User: How can a nanobody grip a largely helical surface where acidic and basic side chains sit beside exposed hydrophobic ones? The target is a GntR C-terminal domain-containing protein from Burkholderiales.

Target: MHIEIDTFRQSIRHGDAAWRTRLQQAFDELAAVEQPVCAEHRLRWEHLNARFHEALIAAHASPWTLKVLRLLTRHGERYRRYAIGLVDSGRDVHAEHREIFELAMAGLEARAALALEAHIRATPDLLLRAQRDGMKVLPG

Starting nanobody: DVQLQASGGGSVQAGGSLRLSCVASQNINLDRAAGWYRQVPGSQRERVALIYKSYTEYAGSVEGRFTISRDNAKNSIYLQMNNLKPEDSAVYYCRAYHGGSYWGQGTQVTVSS

In silico complex, binder last:
């Protein structure tokens, strides 16, 4: 988590026009499939979600950093799929991604980092709540 | 197809004031991040003011003299420019970050010494 947040701050600080263009493209593609996220397109959503998170850090991430984050993202995808499958999650995931994106594009580094951190933390908290309520967590 | 309409530019003597307005079409929500930029010929646009919810930010060269504000009912942002200086002469643009980068057409501000 700290590596991703720190890399995101550095990307905002040092990103150029090419980085912003790629981030815009990743956001547009993700936005098209998460309003709302539907079951028949869940795998495409997971792919585009991963691409958006990679795009957020791409201006500063090394090839090694991206490889590590892809591995961690695949493990996190299992939990996200369970959380998204919960009928009453209450999350507006598109609004979360939109805020992160807009703050990054406006160069509001500290606020963007806080928004990304809250977004990343929300999935584990949802799974813990589902387990307390006795909700069945199915494997991916 | 996205329309931001900036207005309120003009000529003024140094020390004077102007108020710029920017109205967005109904499909752009200025309640999120928005701002004012300016451009002198031959230079890149520079941001002079940003507003995000209740947070405002200014370029050091205009802080204390310029005030950005927003009227969500009119889907508008404003730039109050006081104590204008000749170096404030530029074409001023509004920008919205609503899911993308949207720019208004510019409005010319000219400050005479």

Reply: It must cover the hydrophobic groups without burying unpaired charges. Every structure and binding verdict here is a prediction from a modelled interface, not a measurement. Numbering is sequential along each chain, and residues are the binder's unless marked as the target's.

User: Is Y55E/E57I predicted to improve on the start?

Reply: No, a large step backward. In CDR2, Y55 rests against target L108 and R111, while E57 grazes that leucine. The mutant has no reliable pose, possibly because it loses the aromatic ring.

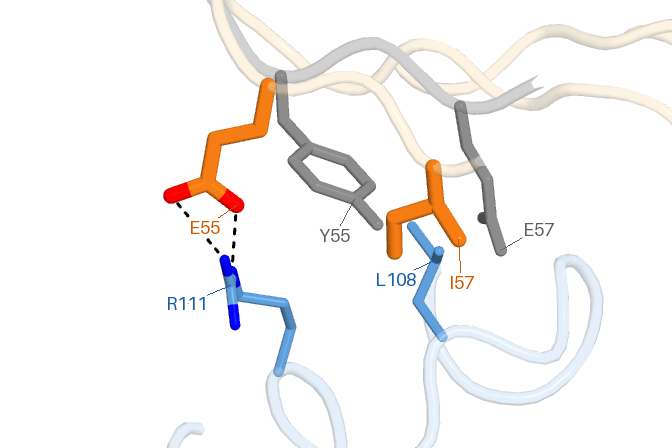
Y55E/E57I beside target L108 and R111, with old side chains gray, new ones orange and target residues blue. Dashes in these pictures mark polar contacts in a single prediction; the discussion ignores those that don't recur across predictions.

User: Would I28V/G99E hold the target more firmly?

Reply: Yes, more firmly by prediction, making it the running best. In CDR3, E99 keeps glycine's backbone hydrogen bonds to target Q24 and E102, adding contact with target F27 and a salt bridge to target R98. Position 28 in CDR1 makes no lasting contact either way, so G99E is the likelier contributor, though it is not isolated.

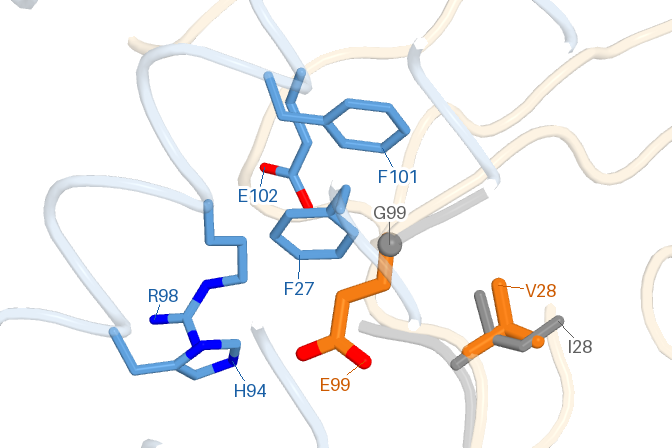
I28V/G99E, with target F27, R98 and E102.

User: Y52R/Y55V/E99M: keep or toss?

Reply: Toss; predicted binding worsens sharply, with no dependable pose. Y52 in CDR2 hydrogen-bonds to target E99 and lies against target L103, L108 and R111. Arginine there might repel target R111, while the other substitutions remove a ring and a salt bridge.

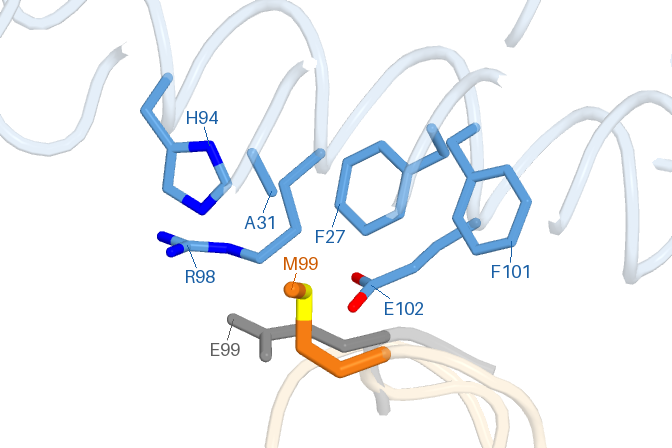
E99M overlaid on the earlier pose, near target F27 and R98.

User: Is R32H/Y97K expected to beat the running best?

Reply: No, it falls far behind and cannot be placed confidently. R32 in CDR1 pairs with target E102, and Y97 in CDR3 covers target M105 and A106. Mostly neutral histidine and charged lysine probably suit those respective jobs poorly.

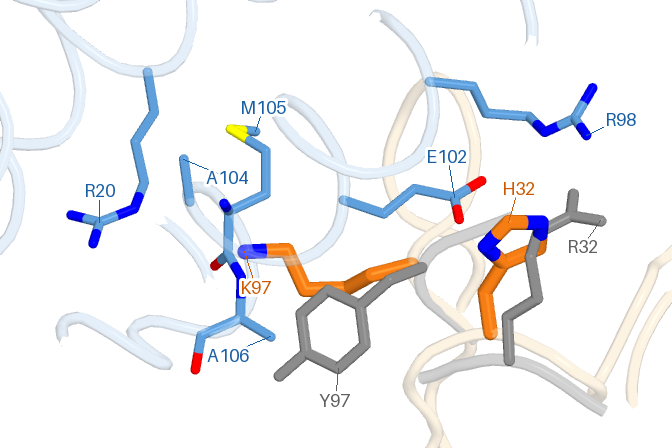
R32H/Y97K overlaid on the earlier pose, near target E102, M105 and A106.

User: Would Y52K/E99V grip more tightly?

Reply: No, far less tightly in the model, and its placement is uncertain. Lysine lacks the flat face Y52 offers the target's leucines, and valine cannot pair with target R98. Either loss could matter.

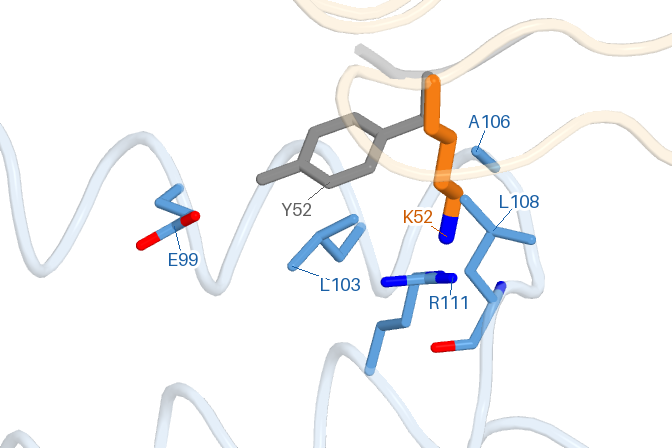
Y52K overlaid on the earlier pose, near target E99, L103 and R111.

User: Keep or toss R32K/Y97I/G100F?

Reply: Toss; computed binding is much worse, and no clear pose emerges. Lysine keeps the charge facing target E102 but has less reach, and isoleucine removes the ring over target M105. Phenylalanine may also crowd CDR3 where G100 skims target Q24 and F101.

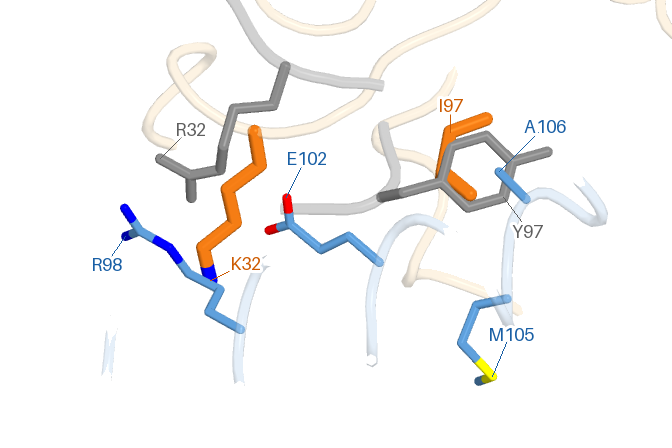
R32K/Y97I beside target R98, E102, M105 and A106.

User: Is Y52M/H98Y a predicted improvement?

Reply: No, a major setback, without a trustworthy pose. Methionine cannot reproduce tyrosine's hydrogen bond to target E99. H98 in CDR3 only brushes target E102, but replacing it might alter the loop.

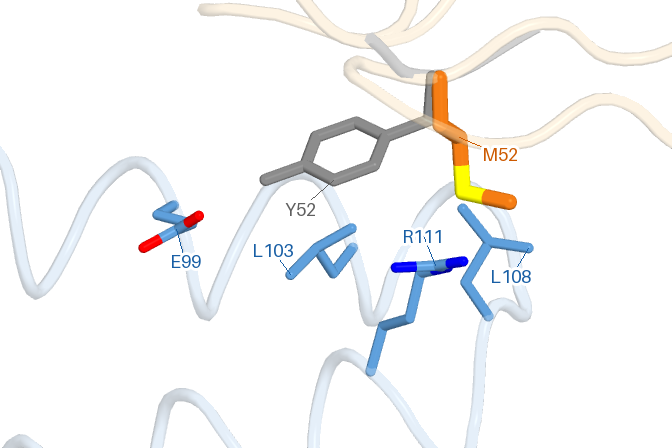
Y52M overlaid on the earlier pose, near target E99, L103 and L108.

User: Would Y52H/Y97F hold on more firmly?

Reply: Yes, the modelled hold is firmer, and both carry forward. H52 hydrogen-bonds to target R111 as well as target E99, plausibly because its ring can both donate and accept. It leaves target L108, which binder E57 now contacts. F97 still covers target M105 and A106, suggesting the hydroxyl is dispensable.

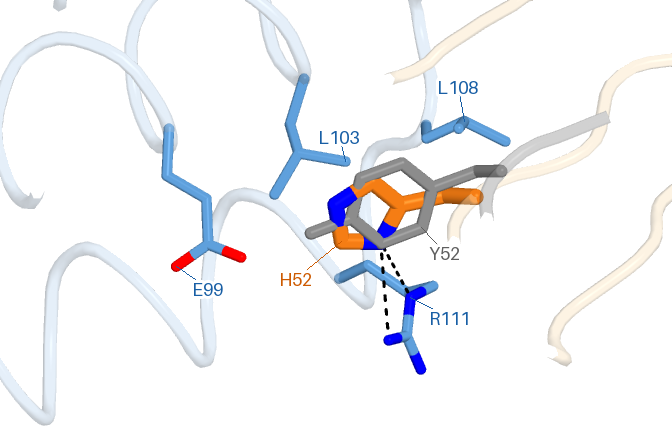
Y52H among target E99, L103, L108 and R111.

User: H52Y/H98S: keep or toss?

Reply: Toss; expected binding drops steeply. Y52 hydrogen-bonds to target E102 instead of histidine's partners, and S98 has no lasting contact. K53 loses its salt bridge to target E99, while binder E99 loses target Q24 and F27. Since earlier designs accommodate Y52, the serine or the combination may be shifting the interface.

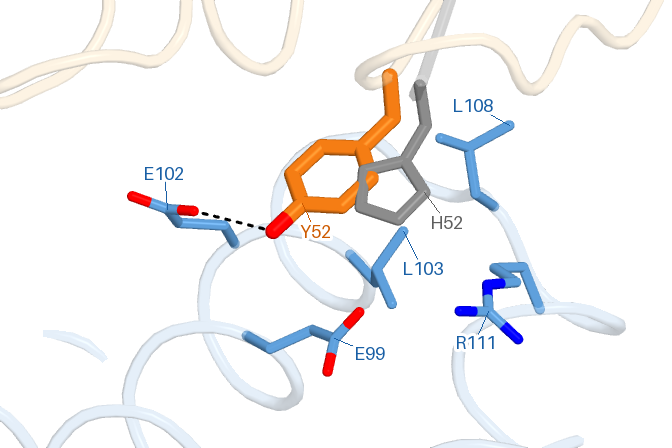
H52Y beside target E99, E102 and L103.

User: Is H52N/K53W predicted to improve on the running best?

Reply: No, a long step backward, with no settled pose. Tryptophan removes the CDR2 charge that pairs with target E99, and asparagine may be too short to link target E99 and R111.

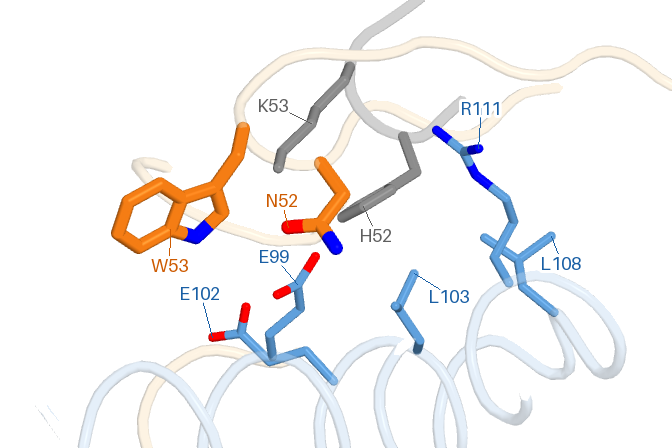
H52N/K53W near target E99, L103 and R111.

User: Would D31S/A33V/T56A bind more firmly?

Reply: Yes, predicted binding is firmer, and this becomes the running best. In CDR1, A33 hardly reaches the target, whereas V33 nestles against target E102 and L103, perhaps filling a gap. L50 gains target A106, though R32 loses packing against target E102, and Y55 against target L108. Positions 31 and 56 make no stable contact before or after, but could contribute indirectly.

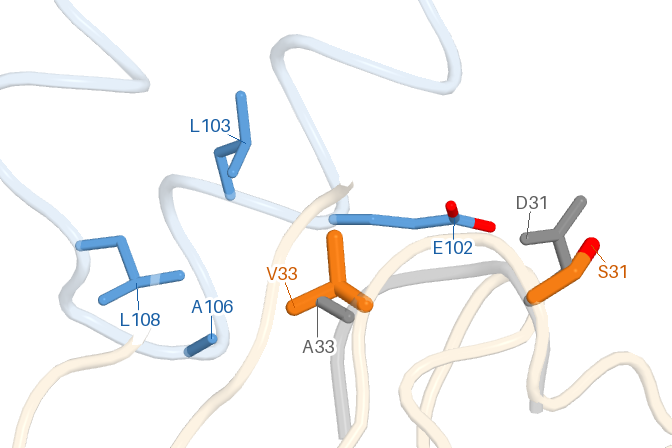
D31S/A33V, with target E102, L103, A106 and L108.

User: Keep or toss R32D/F97W?

Reply: Toss; modelled binding worsens. R32 pairs with target E102 while sitting near positive target R98, and D32 swaps that attraction and repulsion. W97 retains phenylalanine's contacts with target E102, M105 and A106. The original pairing may be worth more, or the larger ring may fit less well.

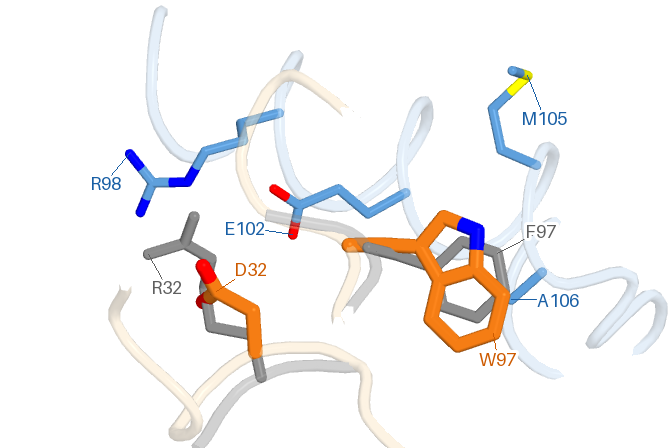
R32D/F97W beside target R98, E102, M105 and A106.

User: Is L50F/Y55E/E99D an expected improvement?

Reply: No, it is far worse. E55 and E57 gain salt bridges to target R111, but E57 loses target L108, and F50 in CDR2 loses target A106. The shorter D99 gives up target R98 and sits near negative target E102. These costs apparently outweigh the new pairs.

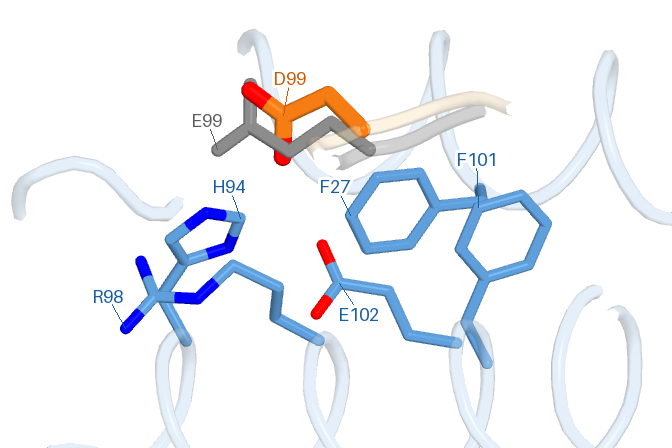
E99D near target F27, R98 and E102.

User: Would H52E/E99G strengthen the hold?

Reply: No, the predicted hold is much weaker, with no convincing pose. Glycine forfeits the salt bridge to target R98, although the starting design manages without it. Replacing histidine with glutamate may also turn a hydrogen bond with target E99 into repulsion.

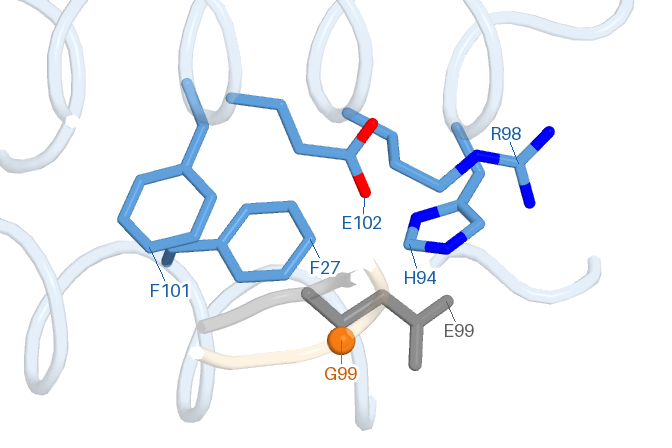
E99G overlaid on the earlier pose, near target F27, R98 and E102.

User: K53T/Y55I/F97L: keep or toss?

Reply: Toss; computed binding worsens greatly. T53 trades the salt bridge with target E99 for a hydrogen bond to target R111, which I55 still touches, and L97 loses target M105. New hydrogen bonds elsewhere seemingly cannot compensate.

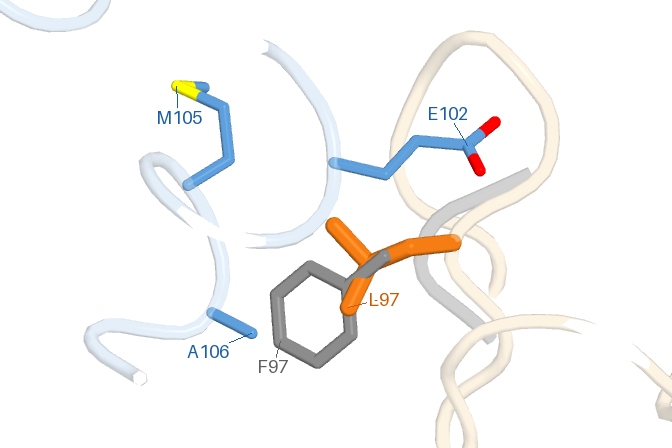
F97L beside target E102, M105 and A106.

User: Which design is best overall?

Reply: The one carrying I28V/D31S/A33V/Y52H/T56A/Y97F/G99E, predicted to bind far better than the start, with a confidently modelled interface.

Its sequence: DVQLQASGGGSVQAGGSLRLSCVASQNVNLSRVAGWYRQVPGSQRERVALIHKSYAEYAGSVEGRFTISRDNAKNSIYLQMNNLKPEDSAVYYCRAFHEGSYWGQGTQVTVSS

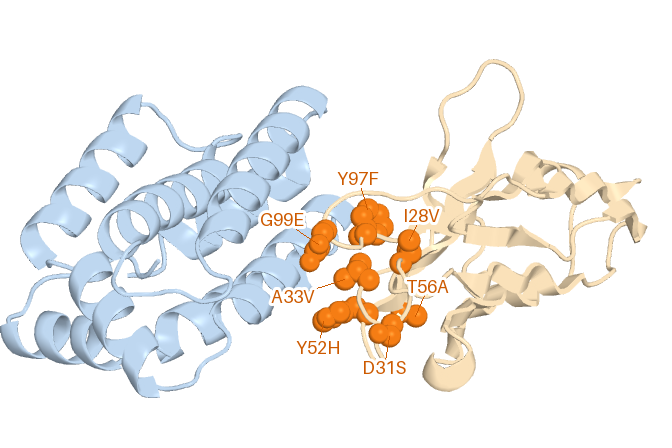
The final complex, with the target pale blue, the binder pale orange and side chains changed from the start as orange spheres.

User: What does this target want from a binder?

Reply: The predictions favor matched polar partners: R32 for target E102, K53 for target E99, H52 linking target E99 and R111, and a glutamate at binder position 99, long enough to reach target R98. They also favor snug hydrophobic cover, with V33 against target L103, L50 against target A106 and L108, and an aromatic F97 over target M105. Y55 rests on target R111, and framework R47 hydrogen-bonds to the backbone of target A106.

They disfavor mutants that remove those salt bridges, put a charge at 52, or lose the rings at 55 or 97. Because every mutant combines substitutions, each preference remains an inference.